The target is a STAS domain-containing protein: MTFFPTPHDLPECTLLGFPSEIDLSNADVVLVGALDVVDARRDRLRLLVLDLTRTHFMDSQGVRVIAGLRVRLPRPAQLRVAARPEGMASRVLELTGMRRDVPVYDNLAEAIES

The starting design is a 78-residue minibinder: MIELRSADERKAFRVEPSELTSENIEDISDAGVEYISKMREGSDIILEFKGKTYIAKTKKEARRILFILLLNMLEEQR

The two are predicted to dock like this:
Amino acid sequence: MTFFPTPHDLPECTLLGFPSEIDLSNADVVLVGALDVVDARRDRLRLLVLDLTRTHFMDSQGVRVIAGLRVRLPRPAQLRVAARPEGMASRVLELTGMRRDVPVYDNLAEAIES
Amino acid sequence: MIELRSADERKAFRVEPSELTSENIEDISDAGVEYISKMREGSDIILEFKGKTYIAKTKKEARRILFILLLNMLEEQR
């Protein structure tokens, strides 16, 4: 499973597209890839948006990737998540309590512009 | 209650509704994944929840079904 960051972002705002499925088989690769992108932006990063709008399955391993990014993201950068309101990712984030720690928006536009 | 077992065995991994919370669902999922990892390859894996039976042909499928059932059981408690 390969992680594909968005090439159109400014150093201050970065969009990272998550894979269609996140589980034990790819969670470490996704986390390491995301951290590499964060490190490349360093002090210029102000907003990291995780795009889960095309993620159709996520288990506890996916939650841990998001939690891992949250704790490792250097201040003052903010972390936001975009996930479809009727999708599996949104349901997982709600039921595991991750929404208490990371803002979750219904689509990419809202996650970027909020 | 969720029950998870190999079709070859009577012993099961069980999760009662009272043990499951938003705070521990990840740990419980991990325990189930570990239980599945020790099963013999090629055996069907049987999950049961609320009188319904789910049959997984692969360990990956079983892990996926287990997590979905955990979410369903947790959601019912809200």

The site has a hydrophobic middle, formed by target F57, M88, V92 and L95, and a charged rim that includes target E21, R64, R91, E94 and R100. The binder's second helix lays F67, L71 and L74 across the middle, while its first helix offers E26, D27 and D30 to target R64. Both chains have an arginine at position 64, so it pays to watch which is which.

Every structure and outcome here is computed, and none comes from a binding experiment. Each variant is built on the best design so far, called the reference, and compared with it. The starting design is the first reference.

Q: What does S22->L + R64->K do to the binder?

A: Predicted affinity decreases sharply. In a binder loop, S22 hydrogen-bonds to the backbone of target L95. Leucine rests against target L95 and T96 but has no hydroxyl to make that bond. Binder K64 keeps the arginine's salt bridge to target E21 and its contact with F57, while binder E23 and D27 lose their salt bridges. A disturbed loop is a plausible cause, though neither substitution is tested alone.

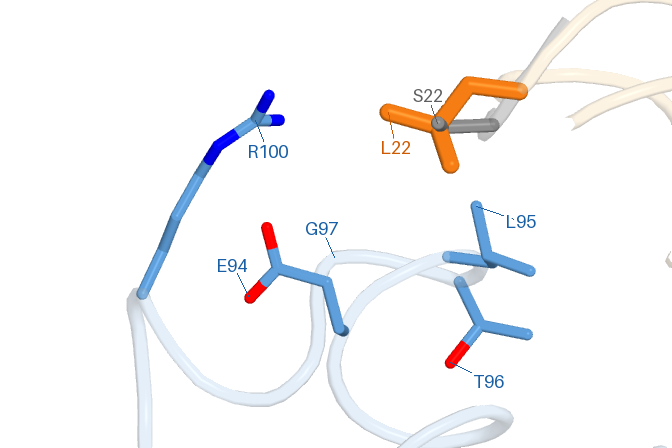
S22->L beside target L95, T96 and R100, with the old side chain in gray, the new one in orange and target residues in blue. Each close-up shows one of several predicted models, with close polar atoms joined by dashes; the text goes by what most predictions agree on, which may be fewer bonds.

Q: How does L71->E + N72->S fare in the second helix?

A: There is a large decrease in predicted affinity. In the reference, binder L71 sits against target M88 and L95, and N72 hydrogen-bonds to target R91. The variant cannot be placed reliably, so its contacts are unknown, but pushing a carboxylate into a hydrophobic patch is probably costly.

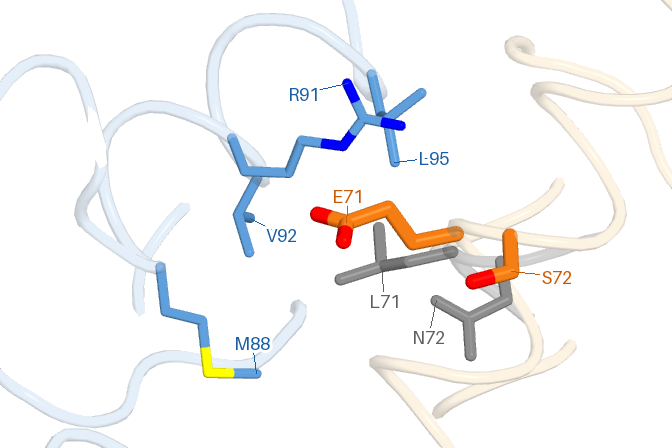
L71->E + N72->S with target M88, R91, V92 and L95.

Q: What about two histidines in the binder, R64->H + N72->H?

A: Predicted affinity falls steeply. Binder H64 still touches target F57, but trades the salt bridge with target E21 for a hydrogen bond to target D23. Binder H72 only grazes target R91, and E23 loses its bridge to target R100. Although binder K60 picks up target E21, the mostly neutral histidines seem poor partners for this charged rim.

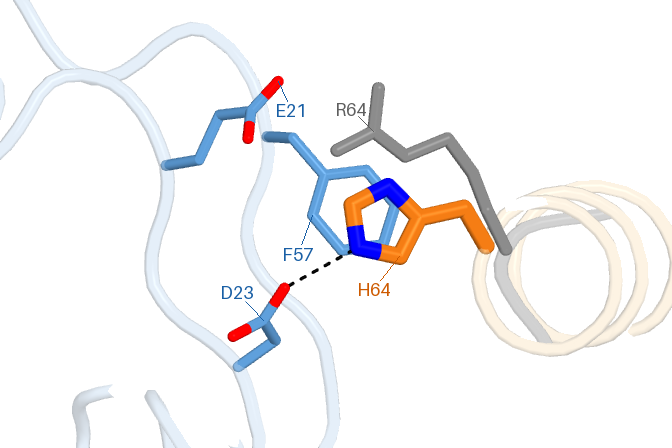
Binder R64->H with target E21, D23 and F57.

Q: What happens with I25->Y + N72->R, one substitution in each helix?

A: Predicted affinity decreases. Binder I25 hardly reaches target T96, whereas tyrosine lies against both T96 and S60. However, binder R72 gives up the hydrogen bond to target R91, possibly because the two positive charges avoid each other. The binder loop also loses the S22 hydrogen bond and the E23 salt bridge, so the added packing comes with polar losses.

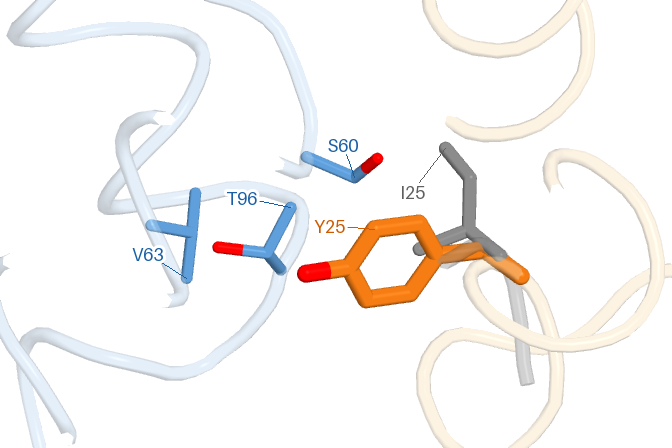
I25->Y with target S60, V63 and T96.

Q: How does the binder respond to F67->N + R78->Y?

A: Its predicted affinity drops a long way, and no trustworthy pose emerges. Binder F67 normally covers target D59, S60 and V92, and the terminal R78 pairs with target E94 while leaning on L95. Asparagine offers far less nonpolar surface and tyrosine has no positive charge, so either loss could matter.

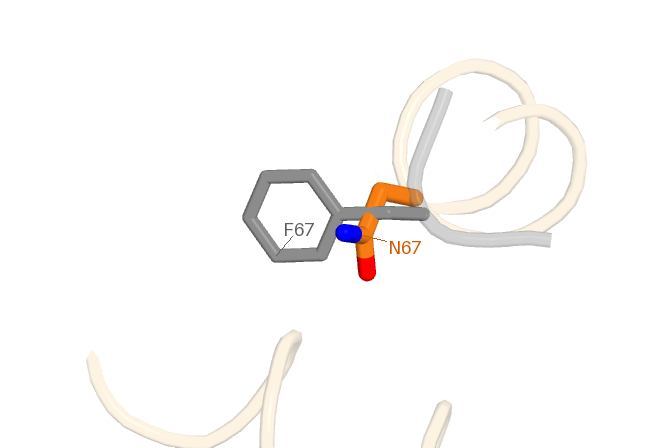
F67->N with the old binder overlaid on the new pose and no target residue near enough to draw.

Q: What is the effect of E26->K + L71->P?

A: Predicted affinity decreases greatly, and the binder's position becomes uncertain. Chemistry suggests two reasons. Lysine reverses the charge of binder E26, which pairs with target R64. Proline removes the leucine that meets target M88 and L95, and it also tends to break helices.

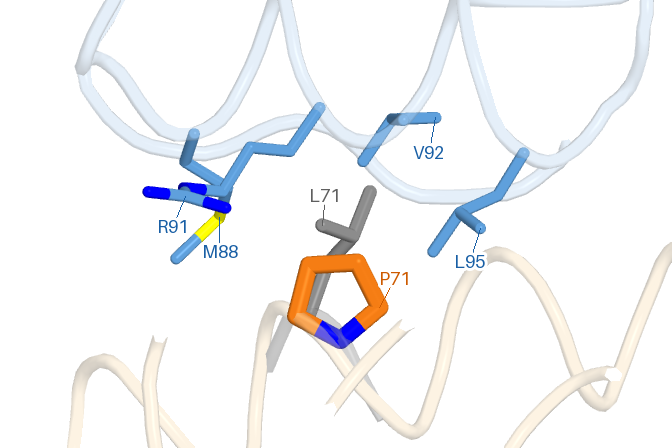
L71->P near target M88, R91, V92 and L95, with the old binder overlaid on the new pose.

Q: And S29->N + L71->R?

A: Predicted affinity is much lower. Binder S29, in the first helix, only brushes target S60, so it has little direct contact to lose. Suspicion falls more naturally on R71, which brings a charge to the spot between target M88 and L95, but there is no dependable pose to confirm this.

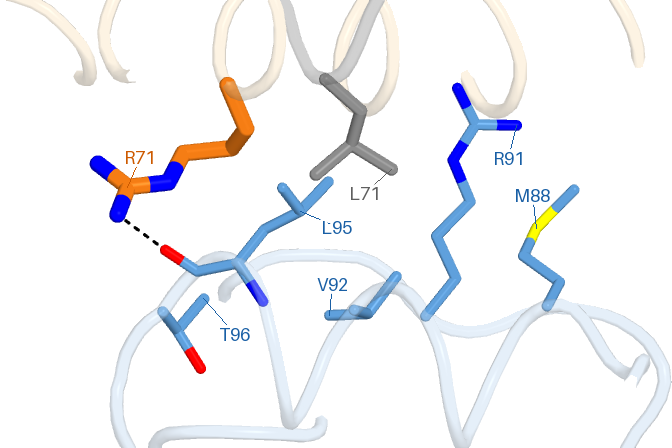
L71->R with target M88, R91, V92, L95 and T96.

Q: What comes of shortening two binder side chains with R64->A + E75->D?

A: A steep decrease in predicted affinity follows, with no clear placement on the target. Alanine can reproduce neither the arginine's bridge to target E21 nor its broad contact with F57. Aspartate keeps the charge of binder E75 but may lack the reach to engage target R91 and L95. Together they probably loosen two separate anchors of the second helix.

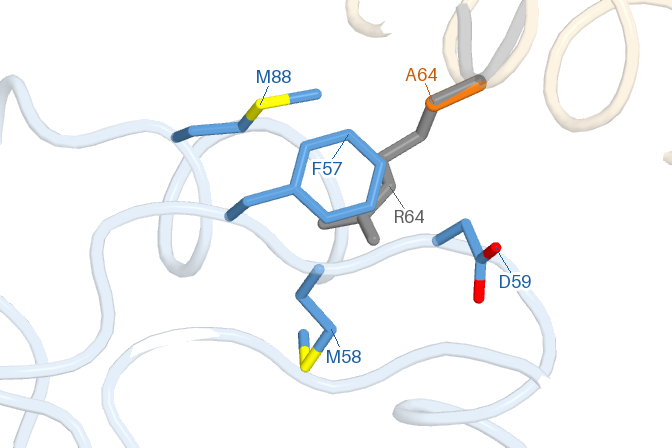
Binder R64->A near target F57, M58, D59 and M88, with the old binder overlaid on the new pose.

Q: Where does D27->G + E75->R lead?

A: Predicted affinity decreases sharply. Glycine removes a salt bridge to target R64. Binder R75 still lies against target L95, but now puts a positive charge beside target R91, the glutamate's former partner. Repulsion may explain why binder N72 also lets go of R91, while L71 loses target M88 and R78 loses its bridge to target E94.

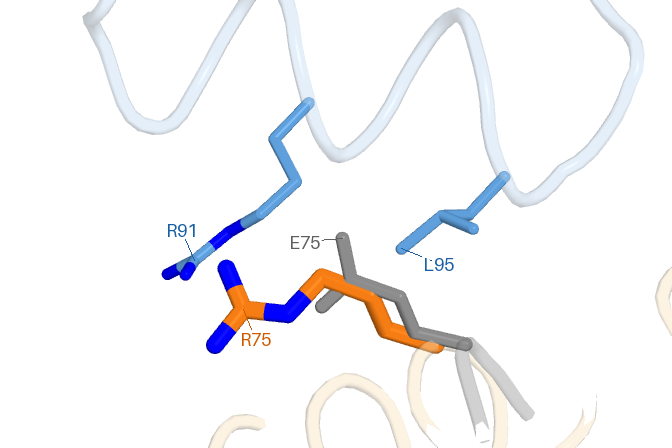
E75->R with target R91 and L95.

Q: What if the pairing is I68->T + E75->R?

A: Again the decrease in predicted affinity is large. Binder position 68 only skims target F57 and M88 with either side chain. R75 keeps the contact with target L95 but forfeits the bridge to R91, and binder N72 and L71 again lose target R91 and M88, respectively. The repeated pattern suggests that position 75 needs an acid, although E75->R never appears alone.

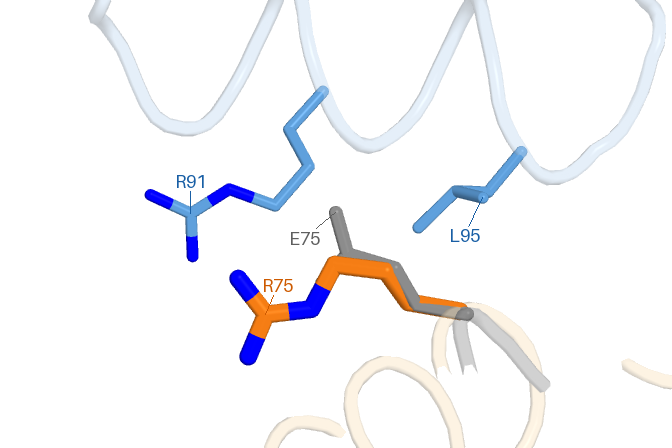
E75->R, from the variant that includes I68->T, with target R91 and L95.

Q: How do the aromatic substitutions R64->Y + L71->F suit the binder?

A: Predicted affinity drops heavily, and the modelled pose is too uncertain to read. Tyrosine lacks the charge that pairs with target E21. Phenylalanine is hydrophobic like leucine, but its flat, rigid ring may fit less well against target M88 and L95.

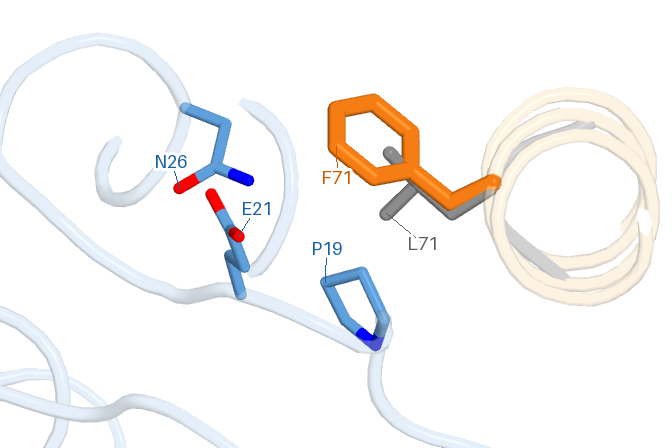
L71->F near target P19, E21 and N26, with the old binder overlaid on the new pose.

Q: What about I68->L + L71->W, which keeps both positions hydrophobic?

A: Predicted affinity decreases by a wide margin. Binder I68 has only a marginal hold on target F57 and M88, and leucine is a modest change there. Tryptophan is much bulkier than L71, so crowding against target M88 and L95 is a reasonable guess, though the variant has no reliable pose to show it.

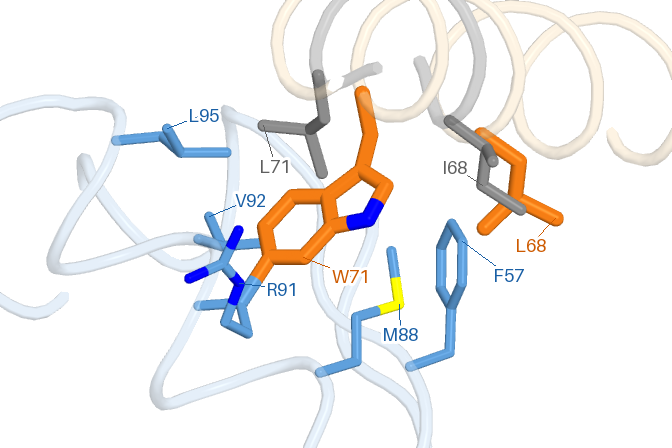
I68->L + L71->W with target F57, M88, R91, V92 and L95.

Q: What does D30->L + L71->F bring?

A: It brings much lower predicted affinity and an unresolved pose. Leucine removes the charge that binder D30 offers to target R64, and phenylalanine again replaces the leucine facing target M88 and L95. Charged, aromatic and proline replacements of L71 all coincide with large losses. That points to a need for leucine's shape as well as its hydrophobicity, with the caveat that each comes with a second substitution.

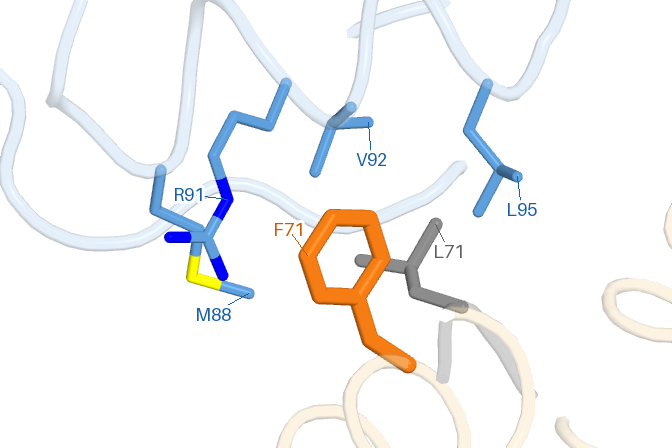
L71->F with target M88, R91, V92 and L95.

Q: How does E23->D + N72->D fare in the binder?

A: Predicted affinity increases, and this variant becomes the reference, carrying both substitutions forward. In the loop, binder D23 keeps the salt bridge to target R100. D72 is about the size of asparagine, but turns the hydrogen bond with target R91 into a salt bridge. Binder I25 and I68 also settle onto target T96 and F57, respectively, while E26 loses target V63 and its bridge to target R64. The extra charge pair at R91 is an appealing explanation, but D23 may contribute too.

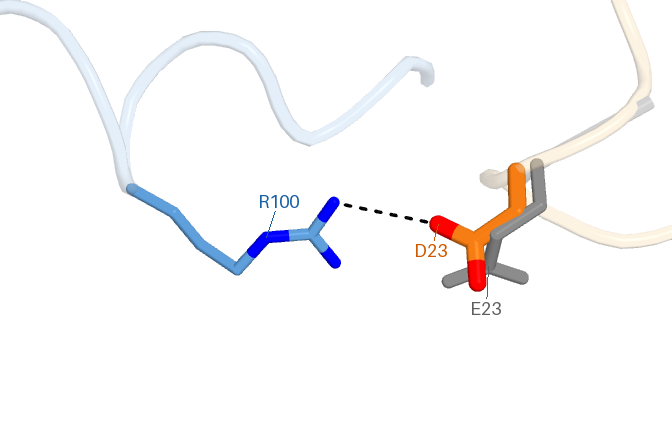
Binder E23->D with target R100.

Q: What happens with D30->E + R78->T?

A: Predicted affinity decreases against the new reference. Binder E30 keeps the bridge to target R64 and adds some packing there. T78, however, loses the bridge to target E94 and scarcely reaches L95, and binder S22 slips off target T96. The shortened, uncharged terminal side chain looks the likelier cause.

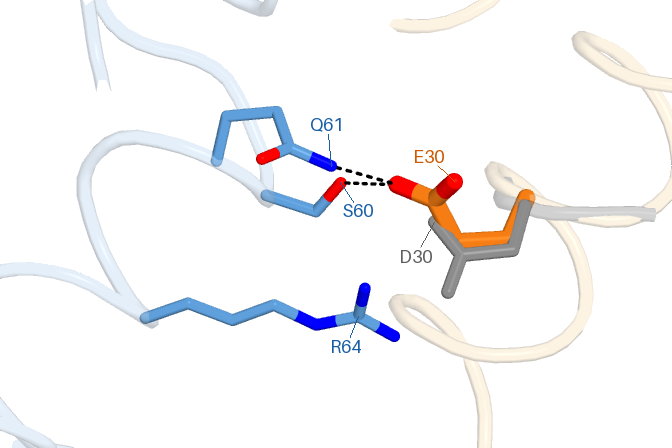
D30->E with target S60, Q61 and R64.

Q: What is the effect of S29->H + K38->P?

A: Predicted affinity increases, so both substitutions join the reference. Where binder S29 only brushes target S60, histidine lies against D59 and S60 and hydrogen-bonds to the latter. Binder D30 gains its own hydrogen bond to target S60, E26 regains target V63, and F67 extends to target M58. Histidine seems to fill spare room with a ring that can both pack and make polar contacts. Binder position 38 is in a loop with no lasting target contact before or after, so contacts cannot explain any effect of the proline.

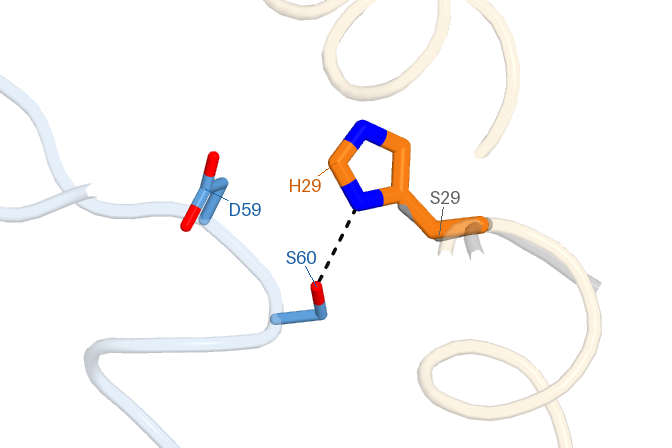
S29->H with target D59 and S60.

Q: How does the binder respond to D72->M + R78->Y?

A: Predicted affinity decreases, and the reference stands. Binder M72 loses the bridge to target R91 and finds no stable partner. Y78 stays against target L95 but no longer engages E94, and binder L71 loses target M88. Two charge pairs disappear at once, which suggests that neutral bulk is no substitute for charge on this rim.

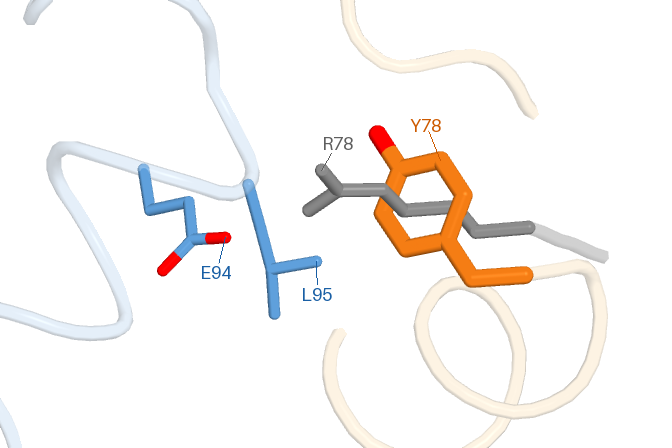
R78->Y with target E94 and L95.

The best design overall carries E23->D + S29->H + K38->P + N72->D. Its predicted affinity is far higher than that of the start, and its interface is modelled with confidence.

Its sequence is: MIELRSADERKAFRVEPSELTSDNIEDIHDAGVEYISPMREGSDIILEFKGKTYIAKTKKEARRILFILLLDMLEEQR

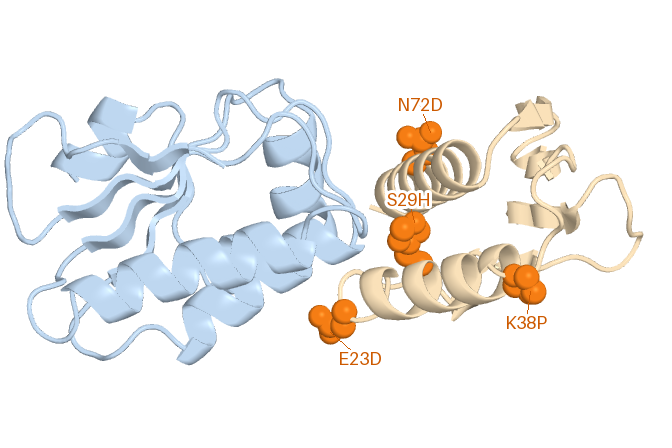
The whole final complex, with the target in pale blue, the binder in pale orange and the side chains that differ from the start as orange spheres.

The predictions favor a binder that covers the target's hydrophobic middle with well-fitted nonpolar side chains. Binder L71 meets target M88, V92 and L95, and the ring of F67 spans target M58, D59, S60 and V92. Binder I68 and L74 flank them, on target F57 and L95.

Around that middle, they favor matching charges: binder D72 and E75 for target R91, binder D27 and D30 for target R64, and binder D23 for target R100. The target's acids E21 and E94 take long, basic partners in binder R64 and R78. Hydrogen bonds from a small binder S22 to the backbone of target L95, and from binder H29 to target S60, complete the interface.

Because the substitutions come in pairs, the preference at any one position remains an inference. Still, the predictions argue against charge, proline or aromatic bulk at binder position 71, a small polar residue at 67, positive charge facing target R91, and trading the rim's salt bridges for neutral side chains.